Client: The target is ribosomal-protein-serine acetyltransferase from Shewanella.

Target sequence: MIALYTDRLVIRTIQQNDWSNVLAINSDQTVLTHIRPVTSTADIESTFKQRLEPWSYDSGEWLTLIIETIQDKTFVGLTGFYKESEAMNRAEVGYLISPNQQGLGYGTESLKEVIDWGIHEFNIQKFIGYCAVDNIGSAQVMRKCGFIQEGLLRQNHQIGDRQIDEYLFGLLQSDIRI

Starting minibinder sequence: MSEEEILDALRDLVKRVAERLKGTNLKMILSVTKDPDGEVDIRQPVDKSVFTEEELKELEEILR

In silico complex, binder last:
């Protein structure tokens, strides 16, 4: 069980009763427009069931955490990371924010806490993240968390029949004063 | 307690602590990790004085 608390948010282990919120956010084209195509309910459910299983950082599997408000348990979104490189102890971050919860600083607030926790718990040396160049909100979240743009990767991702340019962002543990 | 019951109890404690800290420069930072073996890792600010003795006892009881 994981529970990380910020001023407004809890970032916590996914539970069986989160299914309706997980289905809704993964079925929302406006959420996924810069990330991936919407898949079938069966595919979303298969991934959800996998994410309910016990997680370890050394597994290399995605950690998926629920973001919700402390005050009234309002669902905000999903966040997490996985060990992208064993040799470098580097993790890749990812997050989705519900459309009605965007523009409130929740993406930045939650990601900062996840990063601080990941450093303390696993001694993660570097975080990376990708975002579509047109995903202005995601790029702002990355920069506000202290990520530095390390590259522009031309035609690095495909969404349907579109090839998407992506920013590569990086954040070193040494960039954060403990 | 189930994980859901633990999360609900933690939420109620955290709300009370946040209300008590209103108008101060003190910030509560709480991270809880409980592995399948029942071991609990609790991260708090370096200065535990942010929590009262009663709040710390309640936290320990929730995570027992």
């Amino acid at each position: 069980m994981i529970a990380l608390y910020t001023d407004r948010l809890v970032i916590r282990t996914i539970q069986q009763n989160d299914w309706s919120n997980v289905l809704a956010i993964n079925s929302d084209q406006t959420v996924l427009t810069h990330i991936r195509p919407v898949t079938s309910t069966a595919d979303i459910e298969s991934t959800f069931k996998q994410r309910l299983e016990p997680w370890s950082y050394d597994s290399g599997e995605w950690l998926t955490l629920i973001i919700e408000t402390i005050q009234d348990k309002t669902f905000v979104g999903l966040t997490g990371f996985y060990k992208e490189s064993e040799a470098m102890n580097r993790a890749e971050v990812g997050y989705l924010i519900s459309p009605n919860q965007q523009g409130l600083g929740y993406g930045t607030e939650s990601l900062k806490e996840v990063i601080d926790w990941g450093i303390h718990e696993f001694n993660i040396q570097k975080f990376i993240g990708y975002c579509a160049v047109d995903n202005i909100g995601s790029a702002q979240v990355m920069r506000k968390c202290g990520f530095i743009q390390e590259g522009l990767l031309r035609q690095n991702h495909q969404i349907g029949d579109r090839q998407i340019d992506e920013y590569l962002f990086g954040l070193l543990q040494s960039d954060i004063r403990i | 307690m189930s994980e859901e019951e633990i999360l609900d109890a933690l939420r109620d404690l955290v709300k009370r602590v946040a209300e008590r800290l209103k108008g101060t420069n003190l910030k509560m930072i709480l991270s809880v990790t409980k592995d399948p073996d029942g071991e609990v890792d609790i991260r708090q600010p370096v200065d535990k004085s942010v929590f009262t003795e009663e709040e710390l006892k309640e936290l320990e009881e929730i995570l027992r």

Consultant: All structures and binding effects here are computed predictions that only experiments could confirm.

Client: What does K34L do in the binder's first strand?

Consultant: It underperforms the starting design by a wide margin in silico. Binder K34 pairs its backbone with target M1, whereas the mutant has no reliable predicted placement. Leucine could form the same backbone hydrogen bond, so that contact doesn't explain the loss.

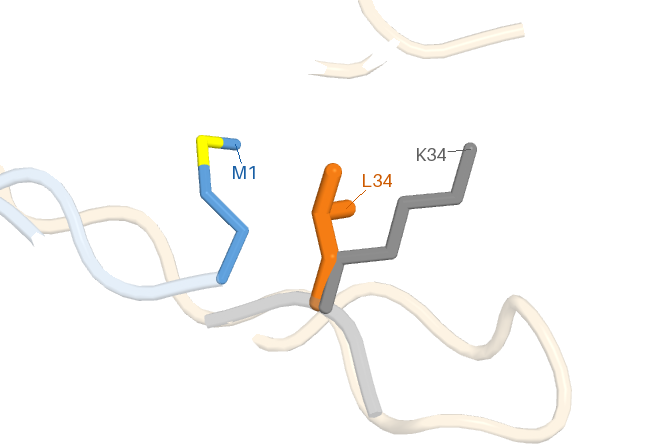
K34L beside target M1, with the old side chain gray, the new one orange and target residues blue. Only one of the repeated predictions is pictured each time, with dashes for its possible hydrogen bonds; the description keeps to bonds found in a majority of the models.

Client: What about D8S/L10I/K34G?

Consultant: This mutant underperforms the template, our best design so far. Binder D8 normally forms a salt bridge with target K73, L10 rests against target Y5, and K34 pairs with target M1. With these changed together, the binding mode becomes uncertain, and no single mutation can be blamed.

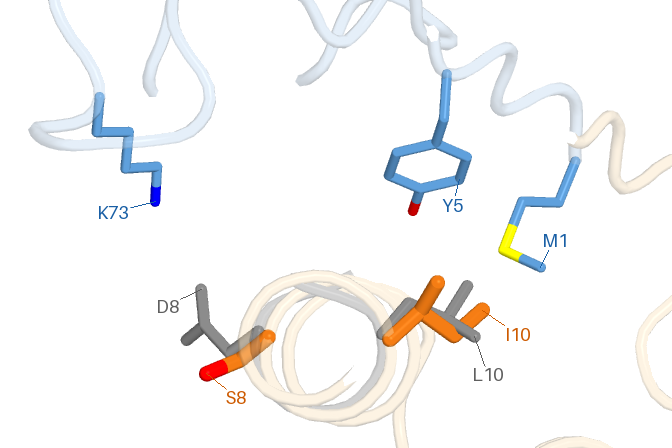
L10I and D8S with target M1, Y5 and K73.

Client: And E3T/D8M/R43L?

Consultant: It underperforms in silico. It replaces charged binder residues that meet target M1, K73 and H120, respectively, and no dependable complex emerges. Losing the K73 salt bridge may contribute, but that change isn't isolated.

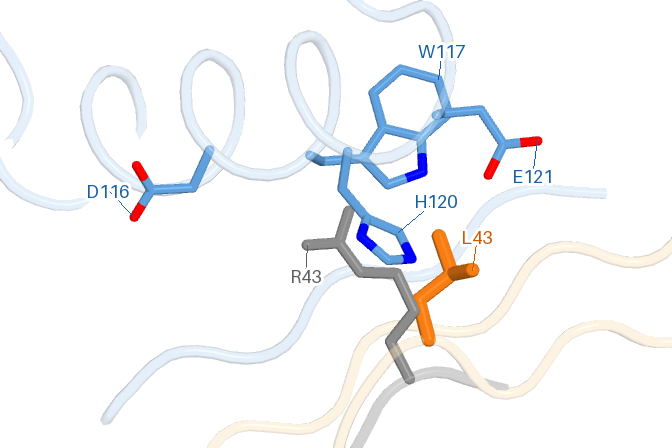
R43L with target D116, W117, H120 and E121.

Client: How does I29S fare, in the loop before the first strand?

Consultant: It greatly outperforms the starting design in silico and becomes the template. Isoleucine only grazes target E113, while serine hydrogen-bonds to it, suggesting that a small hydroxyl suits this carboxylate better than a hydrocarbon does. Binder M28 also gains contacts with target T6 and D7, although binder S31 and T33 lose their hydrogen bonds to target E113 and W117.

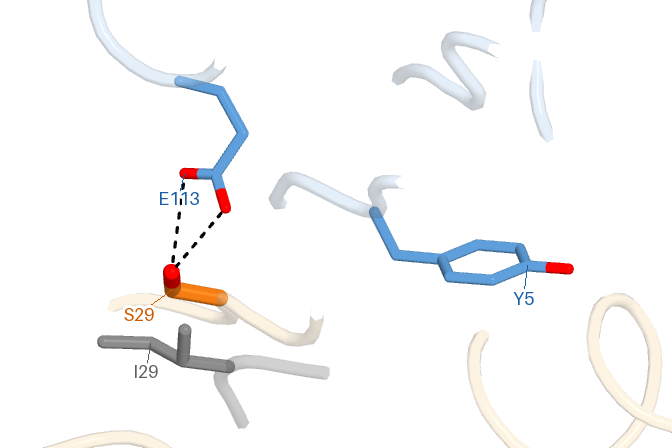
I29S with target Y5 and E113.

Client: What happens with the loop mutation S49Q?

Consultant: The mutant outperforms the template in silico, so Q49 is kept. Neither residue contacts the target consistently, leaving no direct explanation. Elsewhere, binder E4 gains a hydrogen bond to target N17, and the first helix's packing against target Y5 and I70 shifts.

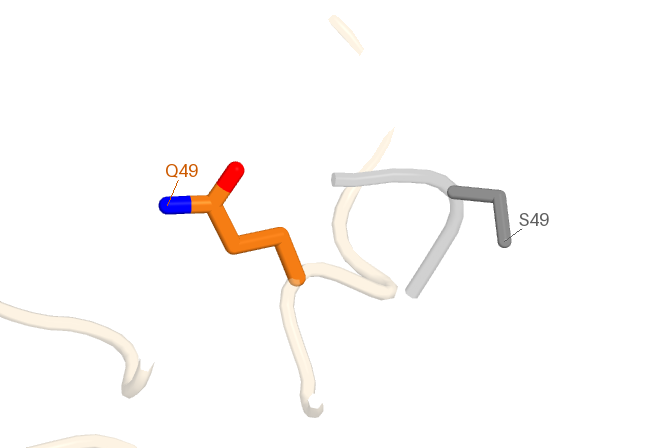
S49Q, with the old binder laid onto the new pose and no target residue near enough to draw.

Client: What about R11D/M28I/P36E?

Consultant: Together they outperform the template in silico, and all are carried forward. In the first helix, R11 reaches target K73 and the backbone of I70 and Q71. D11 instead packs against and hydrogen-bonds to target Y5, despite the like charge of target E68 nearby.

In the binder's loops, I28 keeps the backbone hydrogen bond to target D7 and adds packing against Y5 and T6, while E36 newly meets target P54. Any of these could help, so the credit stays with the set.

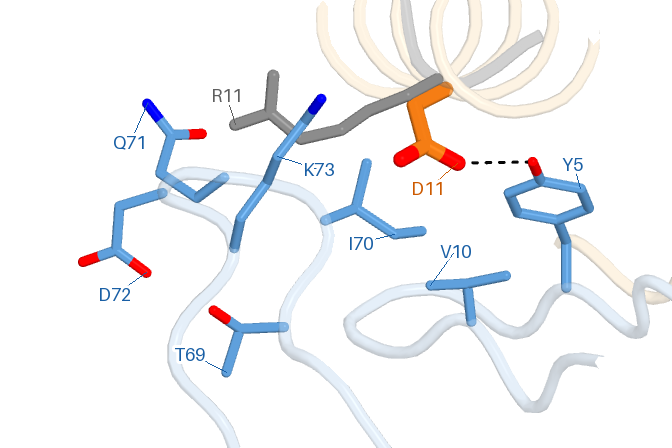
R11D with target residues including Y5, I70, Q71 and K73.

Client: And D11V/V46E/D47G?

Consultant: That combination underperforms badly in silico. Valine touches target I70 and gives up aspartate's hydrogen bonds and packing with target Y5. Binder loop positions 46 and 47 make no lasting target contact before or after, so D11V is the likeliest cause, though the loop mutations could affect the fold.

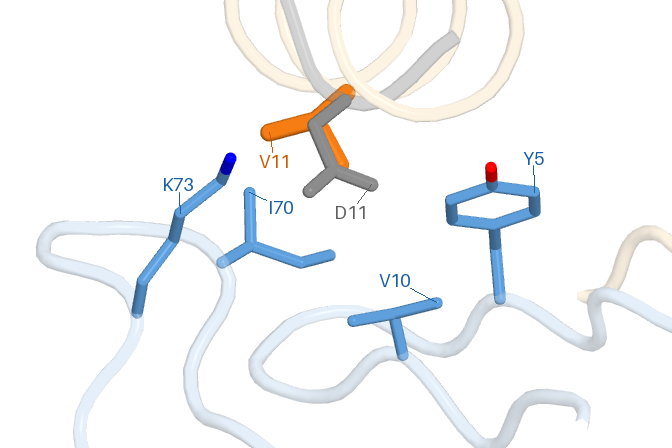
D11V with target Y5, V10, I70 and K73.

Client: What does L10S do in the first helix?

Consultant: In silico, it underperforms the template. Leucine lies against target Y5, and serine replaces that packing with a hydrogen bond. Nonpolar contact with the aromatic ring appears to be worth more here than the new polar bond.

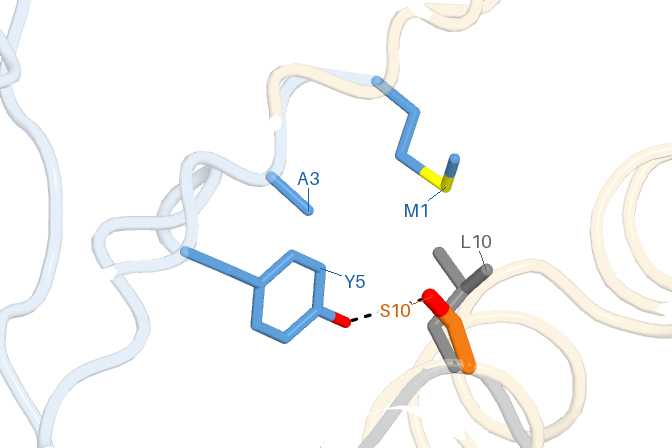
L10S with target M1, A3 and Y5.

Client: How about K27R?

Consultant: It runs about level with the template in silico, and K27 stays. Both residues reach from the binder's loop to pack against target D7 and form a salt bridge, so either positive side chain seems adequate.

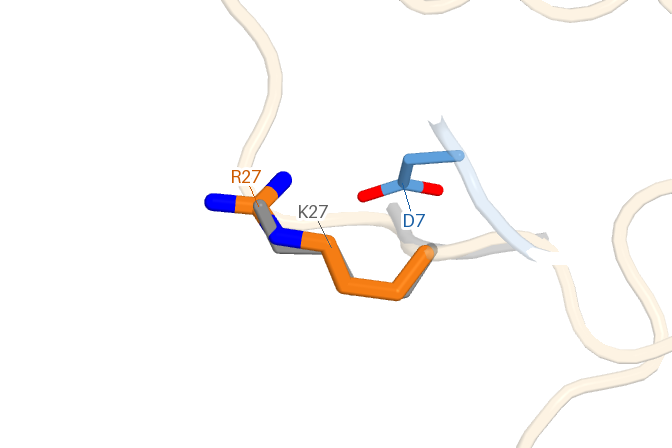
K27R beside target D7.

Client: And K27R/P45K/D47G?

Consultant: This mutant underperforms in silico. R27 still touches target D7 but lacks the salt bridge, and binder I28 loses its packing against target Y5 and T6. K45 only brushes target E113 and D116, while position 47 still has no stable contact. Since K27R alone is neutral, the added loop mutations or the combination probably account for the decline.

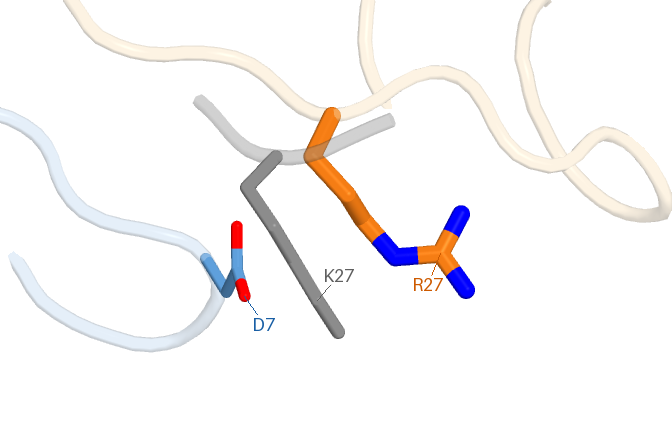
K27R within K27R/P45K/D47G, beside target D7.

Client: What comes of L30E/S31Q/D41P, in the strands?

Consultant: It underperforms severely in silico, with no trustworthy placement on the target. In the template, L30 pairs backbones with target Y5 and packs against it, S31 skims target A3, L4 and W117, and D41 sits near target E121. A charge at 30 could spoil the packing, and proline could disrupt the second strand, but their effects can't be separated.

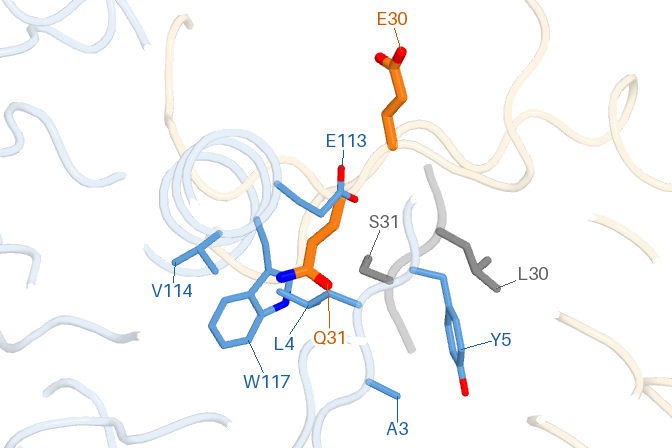
S31Q and L30E laid onto the earlier design's pose, with target residues including Y5, E113 and W117.

Client: What about I6M/V32S/D47N?

Consultant: The mutant heavily underperforms in silico, and its position on the target is unresolved. Binder I6 ordinarily rests against target M1, V32 pairs backbones with target A3, and D47 has no steady partner. Serine favors strands less than valine does, which might weaken the pairing, though V32S isn't tested alone.

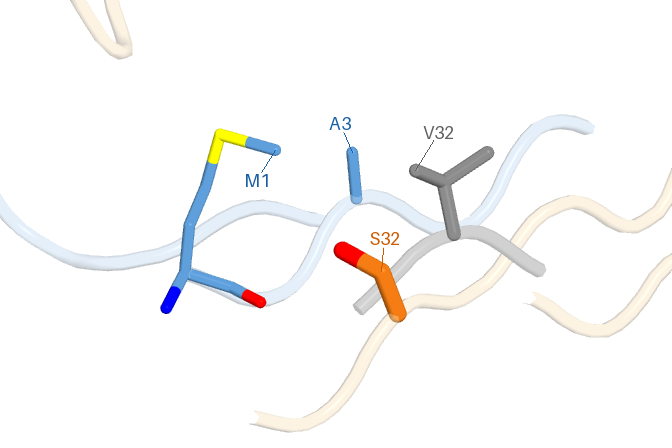
V32S laid onto the earlier design's pose, with target M1 and A3.

Client: And L63V, in the second helix?

Consultant: Performance in silico is essentially unchanged, so the template keeps L63. Leucine hardly reaches target M1 and valine makes no consistent contact, which fits a peripheral position.

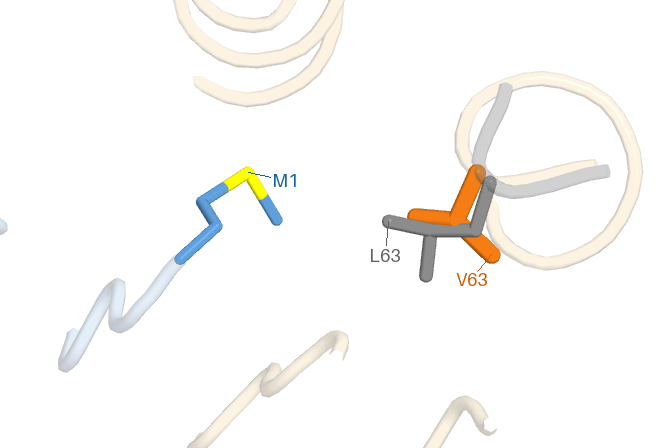
L63V with target M1.

Client: How does E3K/D11E/K27A do?

Consultant: It underperforms sharply in silico. K3 keeps contact with target M1 and meets T13, but loses the hydrogen bond to Q15. The longer E11 trades target Y5 for a salt bridge with K73, and A27 gives up the salt bridge to target D7. Each loss may matter, and keeping the negative charge at 11 does not preserve its contacts in this mutant.

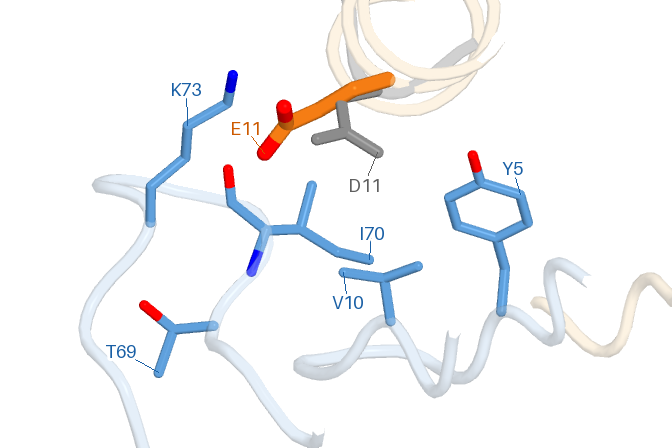
D11E with target Y5, V10, T69, I70 and K73.

Client: What does V14W do in the first helix?

Consultant: It greatly underperforms the template in silico. Tryptophan retains valine's contact with target Y5, adds packing against T6 and I70, and hydrogen-bonds to the T6 backbone. However, binder K27 loses target D7, and binder I28 loses target Y5. The bulky ring seems to gain its contacts by displacing the neighboring loop.

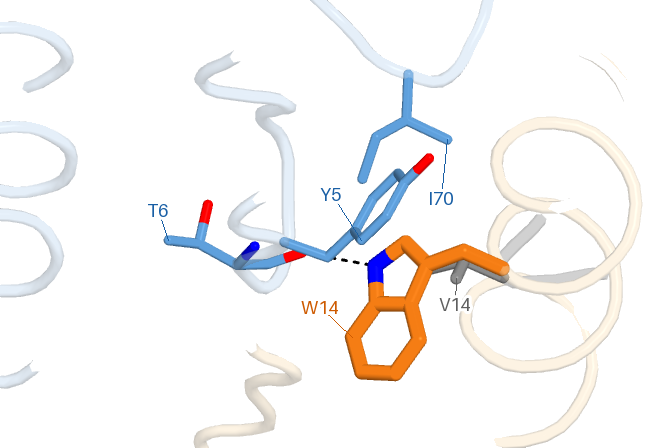
V14W with target Y5, T6 and I70.

Client: And S29T?

Consultant: In silico, it underperforms by a large margin. Threonine keeps a hydroxyl but loses serine's hydrogen bond to target E113. Binder S31 picks up a bond to E113, yet binder I28 loses its packing against target Y5 and T6. Threonine and the original isoleucine both branch at the beta carbon, so this spot may not accommodate branching.

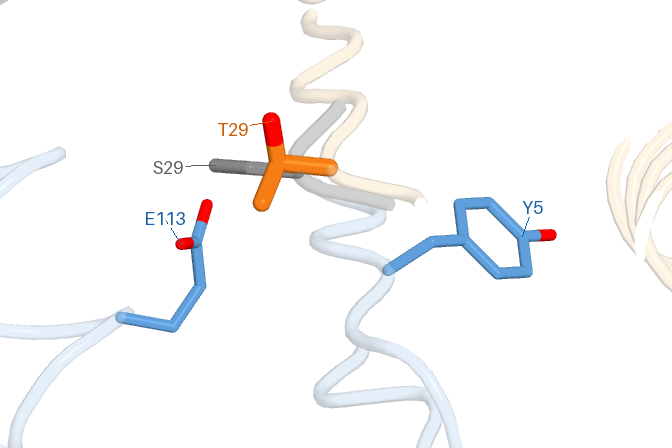
S29T with target Y5 and E113.

Client: Which design comes out best overall?

Consultant: The one carrying R11D/M28I/I29S/P36E/S49Q, which far outperforms the start in silico and has a confidently predicted interface.

Final sequence: MSEEEILDALDDLVKRVAERLKGTNLKISLSVTKDEDGEVDIRQPVDKQVFTEEELKELEEILR

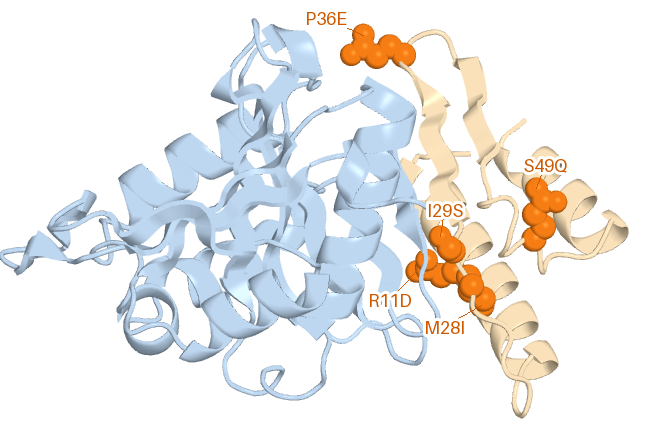
The final complex, with the target pale blue, the binder pale orange and side chains that differ from the start as orange spheres.

Client: What does this target want from a binder?

Consultant: The predictions favor a strand whose L30, V32 and K34 pair backbones with target Y5, A3 and M1. Nonpolar side chains surround that pairing: binder I6 and L7 cover target M1, while binder L10, V14, I28 and L30 gather around target Y5. Among polar contacts, they favor a small serine at 29 for target E113 and lysine or arginine at 27 for target D7. Aspartates at 11 for target Y5 and at 8 for target K73 also look useful, though that evidence comes from combined mutations.

They disfavor beta branching at binder position 29, a bulky ring at 14, serine at 10 and leucine at 34. Combinations that alter the pairing strand also fare poorly, and extra contacts offer no predicted benefit here when the binder's loop at 27 to 29 loses its hold.